# Interface mutations in a minibinder against a PIN domain nuclease

Target sequence: MADYLLDTHTLIWMQEGNSELSKKIIDIVTDSEQKLFLSVVSLWEISIKLSKERLKLNYTLDEIVDYCIENQIQIIPIKLHHLNLIKLLPFYHKDPFDRMIIAVAYTDNLFLLSKDSKLSLYNVQTIW

Starting binder sequence: MTLEERFDAVAQEFNDFITTHGAKYLKTPENNRKFAAYFKEQFGDVARDAGFEEGLEAVLQFFDSVADYIDQ

Computed backbone of the complex, before any changes:
Amino acid sequence: MADYLLDTHTLIWMQEGNSELSKKIIDIVTDSEQKLFLSVVSLWEISIKLSKERLKLNYTLDEIVDYCIENQIQIIPIKLHHLNLIKLLPFYHKDPFDRMIIAVAYTDNLFLLSKDSKLSLYNVQTIW
Amino acid sequence: MTLEERFDAVAQEFNDFITTHGAKYLKTPENNRKFAAYFKEQFGDVARDAGFEEGLEAVLQFFDSVADYIDQ
């Protein structure tokens, strides 16, 4: 049994029931025995993308928080040790939210549920 | 209290704000810079006294990177 961290897109696809979710991911996130986590920075990222019209949702940010509560997705706060790791990550990405999500997965020993193959460059355990 | 506990207490206010209202507030570069300045004011003396200026710098760099991300 492992603890899993959702990236931002995985969370959105879960809430929408989107076919982008692989069968492997569906099996993990629908198993009530699995522990699911989300970094608080994903809420931040979603808010920015909505305001820039780079993301369109039929639901609000508040409804995303409710979805997390209803599905026992624990929101991980920003901690000092996450921030300390970010400054040491190689710059394969400029996206600060991806970098924070990687830092959380690494320091908290979480399996990252993400379709983005570039995140595997950071030696974080990525599943899709 | 350890330095990590002091940091986490200040960061808890920030993390609670993000969860409730802050995600909506921190969507502009200006508001991210304002929040970074607020965080530096609240945490700066604690970080300096405990010798964790690098941790404070990491926080400020993160806010700068978010501001840059919004400007893209």

The target was a PIN domain nuclease from a Bacteroidota toxin-antitoxin system. The site comprised a hydrophobic surface formed by its Val40, Trp44, Ile48, Ile78, Leu80, Leu83, Pro96 and Phe97, together with polar residues including Ser47, Lys52, Asp62, Lys79 and Lys87. The 72-residue starting binder met this surface mainly through helices 1 and 3. All structures and outcomes were computed rather than measured, each effect coming from a comparison of predicted interfaces. Every mutant was made from, and compared with, the best design so far.

## The hydrophobic face of helix 3 and its flanks

Leucine in place of Phe7, with histidine in place of Phe62, ranked worse than the starting design. Phe7, in helix 1, had rested on target Lys79 and Leu80, while Phe62, in helix 3, lay among target Trp44, Leu83, Ile86, Pro96 and Met100. The model could not place the mutant confidently. A polar imidazole probably suited that hydrophobic pocket poorly, although neither mutation was tested alone.

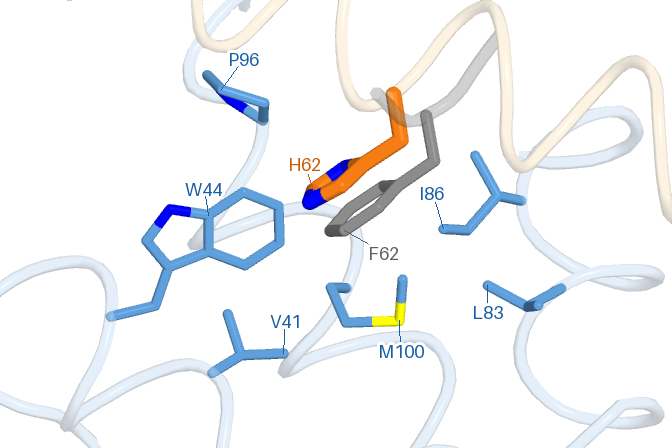
Histidine (orange) in place of binder Phe62 (gray), with target residues (blue) including Trp44, Leu83 and Met100. Only one of the repeated predictions is pictured each time, with dashes for its possible hydrogen bonds; a bond that most other predictions lack is treated as absent in the text.

Phenylalanine in place of Ala58 and tryptophan in place of Tyr69, both in helix 3, left the ranking about level. Position 58 exchanged target Leu83 for Lys87. Trp69 kept the tyrosine's contacts with target Ile48, Asp95, Pro96 and Phe97 and added Lys49, suggesting that either large ring could cover this patch.

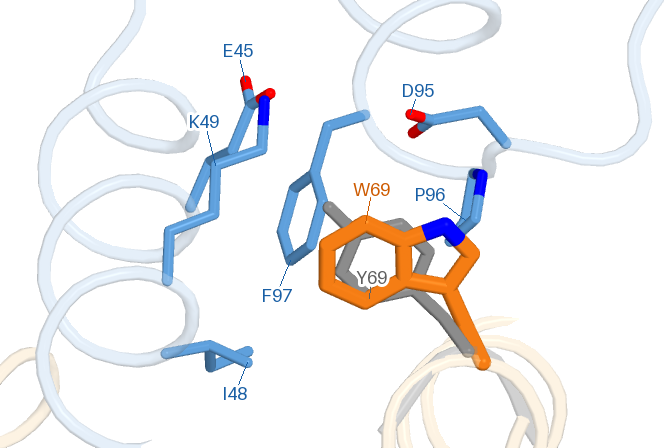
Tryptophan in place of Tyr69, with target Ile48, Lys49, Pro96 and Phe97.

With alanine in place of Val66 and glutamate in place of Tyr69, the design was less likely to bind, by the model. Val66, also in helix 3, had touched target Trp44, Pro96 and Phe97. No reliable complex emerged, but both mutations removed nonpolar surface, and the glutamate may have been repelled by target Asp95.

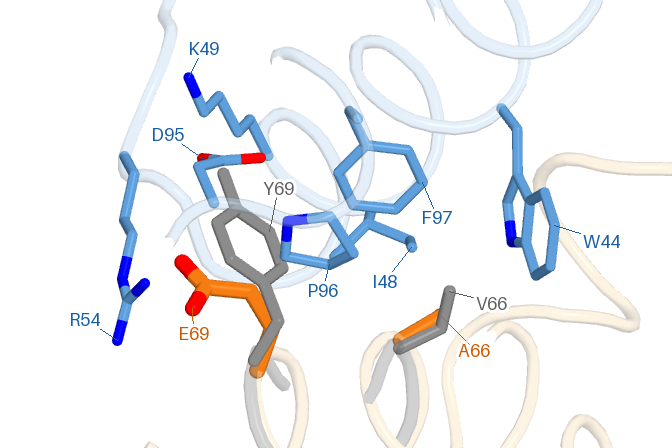
Glutamate in place of Tyr69 and alanine in place of Val66, with target Trp44, Asp95 and Phe97.

Valine in place of Phe7, proline in place of Ala23 and isoleucine in place of Leu26 gave a predicted loss. Pro23, in helix 1, and Ile26, in the following loop, preserved backbone hydrogen bonds to target Ser47 and Trp44, respectively. Val7, however, scarcely reached target Leu80, while binder Asp8 lost its salt bridge to target Lys79 and binder Phe14 left target Trp44. Helix 1 appeared looser, though these contacts did not establish the cause.

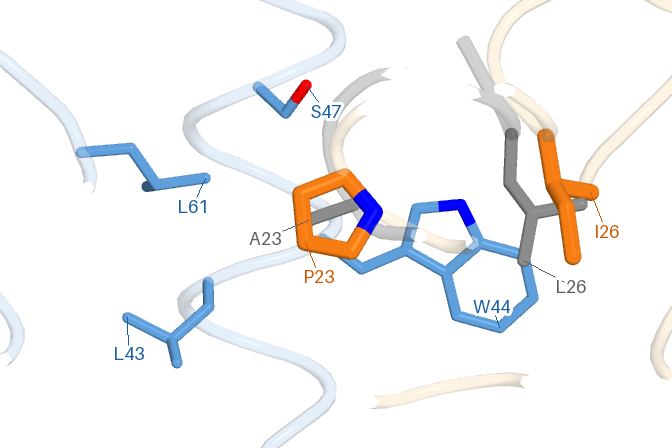
Proline in place of Ala23 and isoleucine in place of Leu26, with target Trp44, Ser47 and Leu61.

A mutant carrying leucine in place of Asn32, aspartate in place of Glu54 and arginine in place of Ile70 ranked far worse. Asn32, in helix 2, had grazed target Trp44. In helix 3, Glu54 had paired with target Lys87, and Ile70 had lain against target Ile48, with a backbone hydrogen bond to Lys52. The new arrangement was uncertain, but a positive charge beside that lysine was one plausible liability.

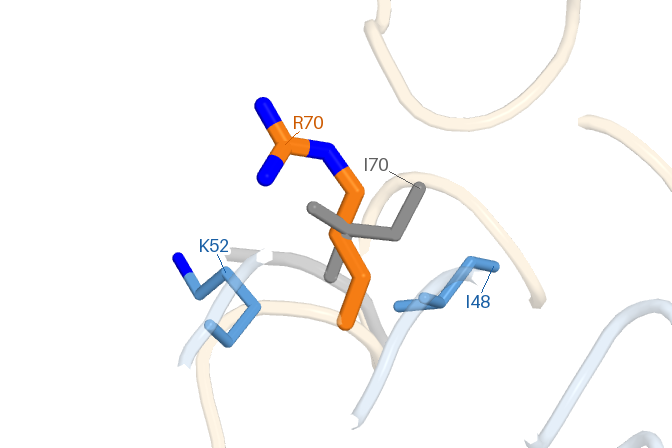
Arginine in place of Ile70, with target Ile48 and Lys52.

Tryptophan in place of Leu26, with arginine in place of Val66, produced a large predicted loss. Both original residues had contacted target Trp44, and the model found no convincing fit for the mutant. Burying a long, charged side chain among target Trp44, Pro96 and Phe97 would presumably be costly, although the bulkier loop could have contributed.

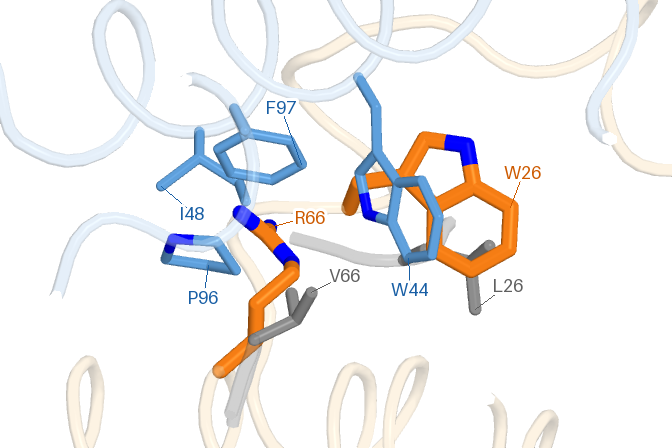
Arginine in place of Val66 and tryptophan in place of Leu26, overlaid on the earlier pose, with target Trp44, Pro96 and Phe97.

## Helix 1 and the adjoining pockets

Glutamate in place of Asp8 and phenylalanine in place of Ile18 made little difference to the ranking. Phe18, in helix 1, covered target Val40 and Trp44 as isoleucine had. Glu8 made no lasting contact, binder Phe7 left target Lys79, and binder Phe14 left target Trp44. The salt bridge at position 8 therefore seemed dispensable.

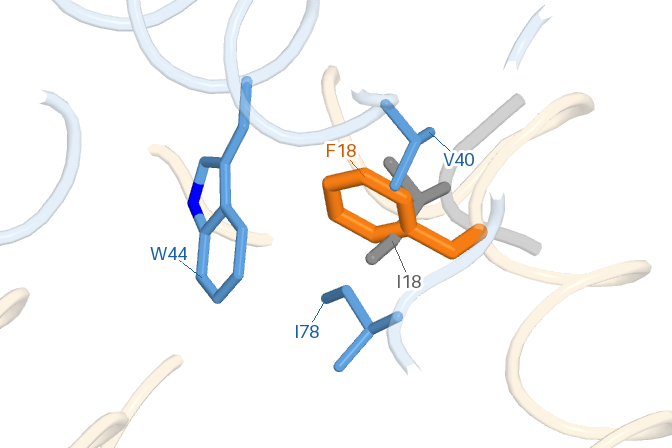
Phenylalanine in place of Ile18, with target Val40, Trp44 and Ile78.

Leucine in place of both Phe7 and Ser65 ranked about the same as the starting design. Leu7 only brushed target Leu80, and the contacts of binder Asp8 with target Lys79 and binder Phe14 with target Trp44 disappeared. In helix 3, Leu65 settled onto target Pro96, which serine had hardly reached, and neighbouring residues gained contacts with target Phe97, Lys52 and Arg54. Changes along the two helices may have cancelled.

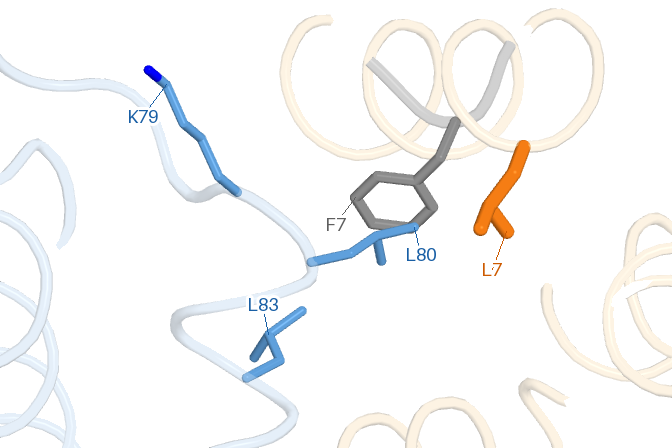
Leucine in place of Phe7, with target Lys79, Leu80 and Leu83.

Predicted binding was essentially unchanged by leucine in place of both Ile18 and Phe62. Leu18 retained target Val40 and Trp44, whereas Leu62 kept only Trp44 from the phenylalanine's pocket. An aromatic ring was thus apparently unnecessary at position 62 when a sizeable aliphatic side chain replaced it.

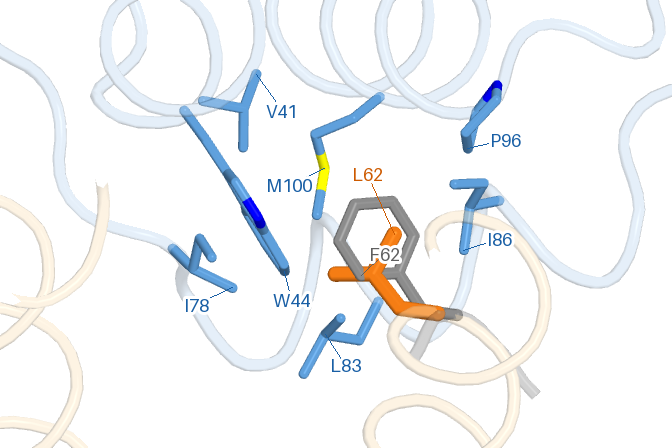
Leucine in place of Phe62, with target Trp44, Leu83 and Met100.

With valine in place of Asp8 and glycine in place of Tyr69, the design was predicted to bind far more weakly. Its position on the target was unresolved. Since losing the Asp8 salt bridge had been tolerated, the likelier cause was glycine, which removed the ring over target Pro96 and Phe97 and tends to destabilize helices.

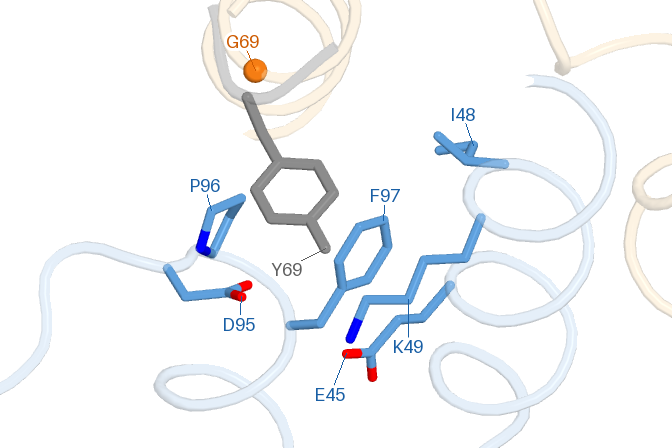
Glycine in place of Tyr69, with target Ile48, Pro96 and Phe97.

Aspartate in place of Gln12, glutamate in place of Thr19 and serine in place of Ala23, all in helix 1, brought no clear predicted change. Position 12 had no stable partner before or after. Glu19 traded glancing contacts with target Val40, Leu43 and Val65 for packing against Ile75, while Ser23 lost the backbone hydrogen bond to target Ser47. This edge appeared to accommodate polar residues.

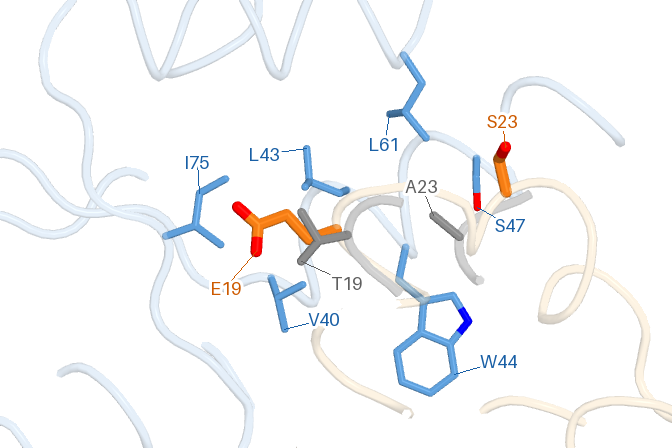
Glutamate in place of Thr19 and serine in place of Ala23, with target Val40, Ser47 and Ile75.

Serine in place of Ala23, phenylalanine in place of Ala47 and glutamine in place of Ser65 ranked roughly level with the start. This time Ser23 kept the bond to target Ser47. Binder Phe47, in helix 2, engaged the target no more than alanine had. Gln65 leaned on target Pro96 and binder Phe52 reached target Asn84, without evident net benefit.

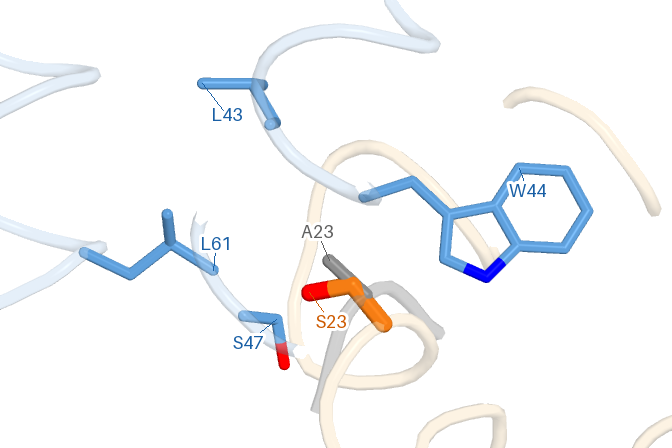
Serine in place of Ala23, with target Leu43, Trp44, Ser47 and Leu61.

## The rim and the surface around target Trp44 and Ile48

Phenylalanine in place of Lys24, tryptophan in place of Leu26 and aspartate in place of Glu54 left predicted binding much as it was. Position 24, ending helix 1, gave up target Leu61 and a salt bridge to Asp62, and merely skimmed Ser47. Trp26 held target Trp44, Asp54 still paired with target Lys87, and packing elsewhere was both gained and lost. This tolerance suggested that Trp26 and Asp54 had not driven the earlier large losses.

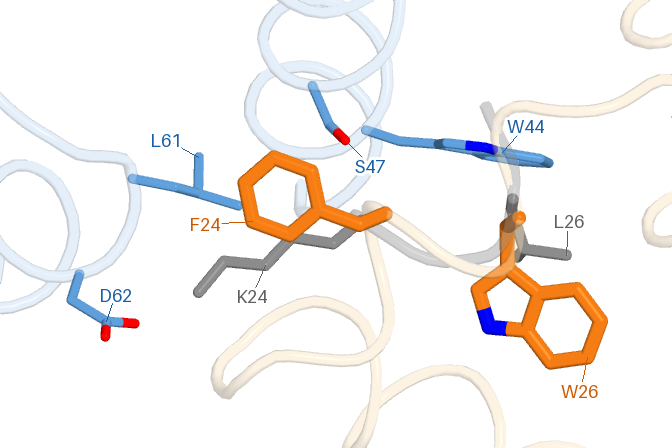
Tryptophan in place of Leu26 and phenylalanine in place of Lys24, with target Trp44, Ser47 and Asp62.

Lysine in place of His21, glycine in place of Lys24 and glutamine in place of Ile70 ranked worse. His21, in helix 1, had lacked a steady partner, and the Lys24 contacts had already seemed expendable. Without a dependable structure, the loss could reflect either a polar amide against target Ile48 or a glycine loosening helix 1.

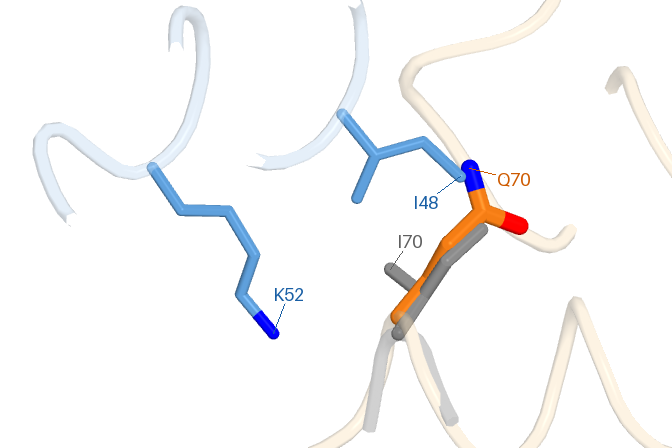
Glutamine in place of Ile70, with target Ile48 and Lys52.

Tryptophan in place of Asp8, with isoleucine in place of both Leu26 and Tyr69, made binding far less likely, by the model. No trustworthy complex was obtained. Isoleucine at 69 may have been too compact to span target Ile48, Pro96 and Phe97 as a ring did, although Ile26 had also appeared in an earlier loss and Trp8 was never isolated.

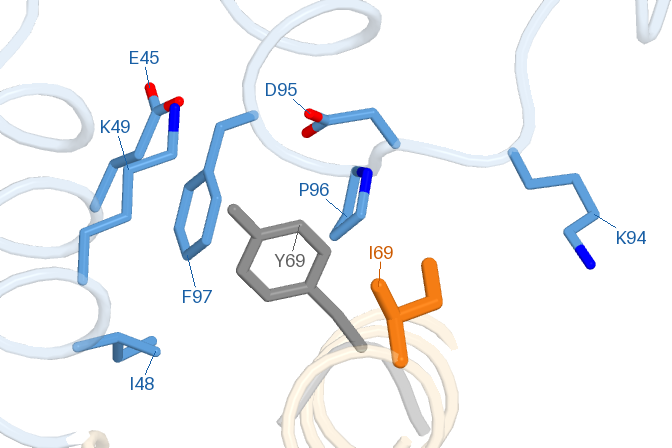
Isoleucine in place of Tyr69, overlaid on the earlier pose, with target Ile48, Pro96 and Phe97.

Isoleucine in place of Glu54 and valine in place of Phe62 gave a predicted loss, leaving the starting sequence as the best design so far. The binding geometry was undetermined. Valine, shorter than the tolerated leucine, may have underfilled the pocket beside target Trp44, and isoleucine could not form a salt bridge to target Lys87.

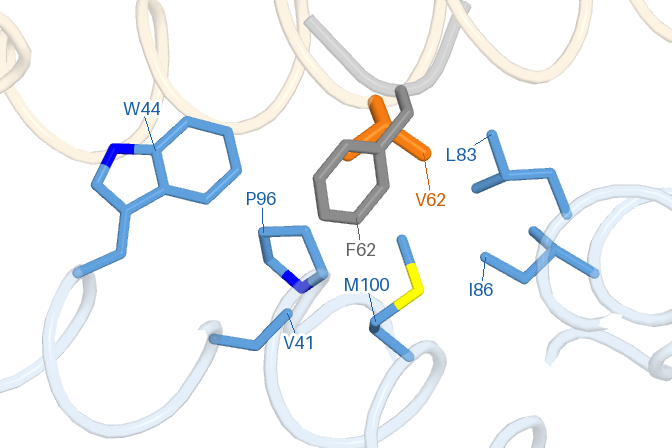
Valine in place of Phe62, with target Trp44, Leu83 and Met100.

Serine in place of both Ala23 and Lys27 ranked better and was carried forward as the best design so far. Lys27, in the loop, had lain against target Ile48 and Ser51; Ser27 kept Ile48 and hydrogen-bonded to target Ser47. Ser23 retained its backbone bond and added target Leu61. Elsewhere, binder Glu4 reached target Leu80, while binder Asn15 and Ala58 lost packing. Because Ser23 had appeared in neutral mutants, the new hydrogen bond was a plausible, though unisolated, source of the gain.

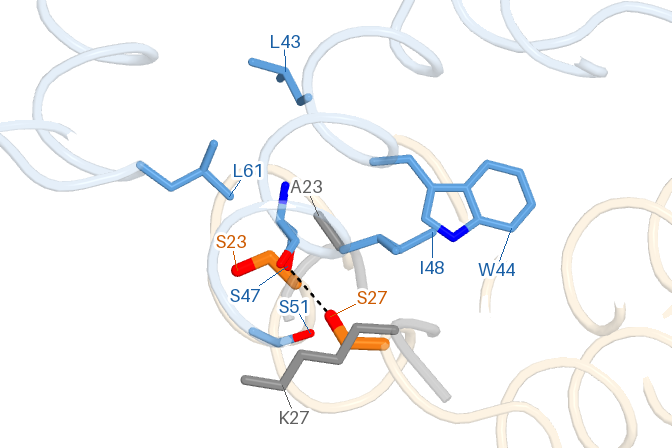
Serine in place of Lys27 and Ala23, with target Ser47, Ile48, Ser51 and Leu61.

With lysine in place of Ser27, serine in place of Thr28 and glutamine in place of Asn32, the design was predicted to bind far more tightly than the double-serine mutant, and all three mutations were kept. The restored Lys27 gave up target Ser47 and Ile48 and, like the previously unengaged position 28, only grazed target Ser51. Asn32 had by now been packing against and hydrogen-bonding to target Trp44. Gln32 kept that bond, added bonds to the side chain and backbone of target Ser47, and touched Ile48. Binder Phe35 and Ala36 closed onto target Trp44, Ser23 exchanged its Ser47 bond for contact with target Asp62, and binder Glu4 left target Leu80. The longer amide may have drawn helix 2 into the interface, although the loop mutations could have assisted.

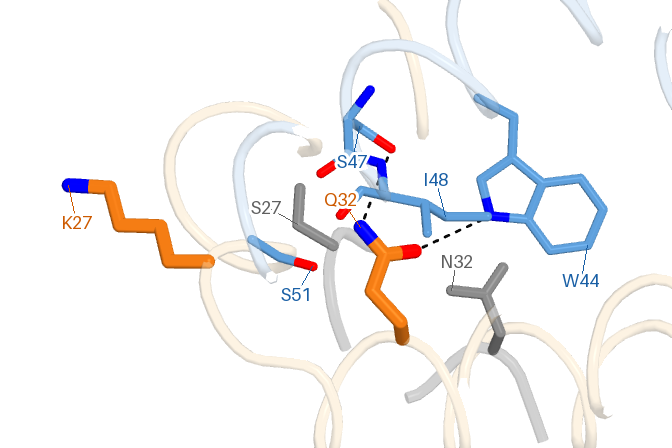
Glutamine in place of Asn32 and lysine in place of Ser27, with the old binder overlaid on the new pose beside target Trp44, Ser47, Ile48 and Ser51.

## The interface as a whole

This mutant was the best overall and ranked far better than the start. It carried serine in place of Ala23 and Thr28, and glutamine in place of Asn32.

Final binder sequence: MTLEERFDAVAQEFNDFITTHGSKYLKSPENQRKFAAYFKEQFGDVARDAGFEEGLEAVLQFFDSVADYIDQ

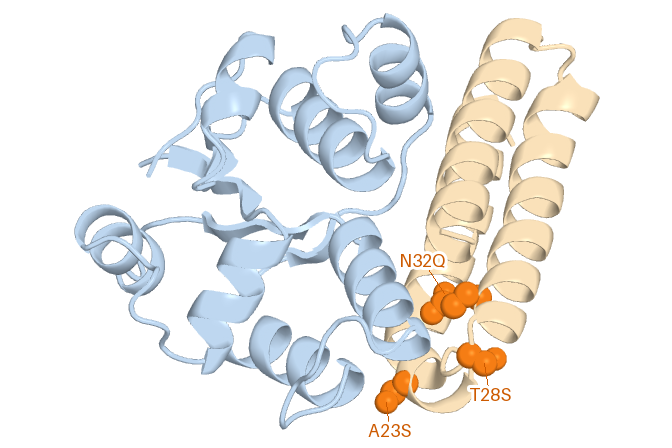
The final complex, with the target pale blue, the binder pale orange and side chains differing from the start as orange spheres.

The predictions favored a hydrophobic face on binder helix 3 over target Trp44, Ile48, Pro96 and Phe97: phenylalanine or leucine at 62, valine at 66, tyrosine or tryptophan at 69, and isoleucine at 70. In helix 2 they favored glutamine at 32, within hydrogen-bonding reach of target Trp44 and Ser47, accompanied by binder Ser23 and Ser28 and supported by Phe35 and Ala36. Helix 1 supplied further packing through Phe7, Phe14 and any of several large hydrophobic residues at 18, while its salt bridges at 8 and 24 appeared optional.

The predictions disfavored mutants with histidine or valine at 62, alanine or arginine at 66, a non-aromatic residue at 69, or a polar or charged residue at 70. Since every mutant combined mutations, these preferences remained inferences, but together they favored keeping the target's hydrophobic surface covered while offering hydrogen bonds around its Ser47.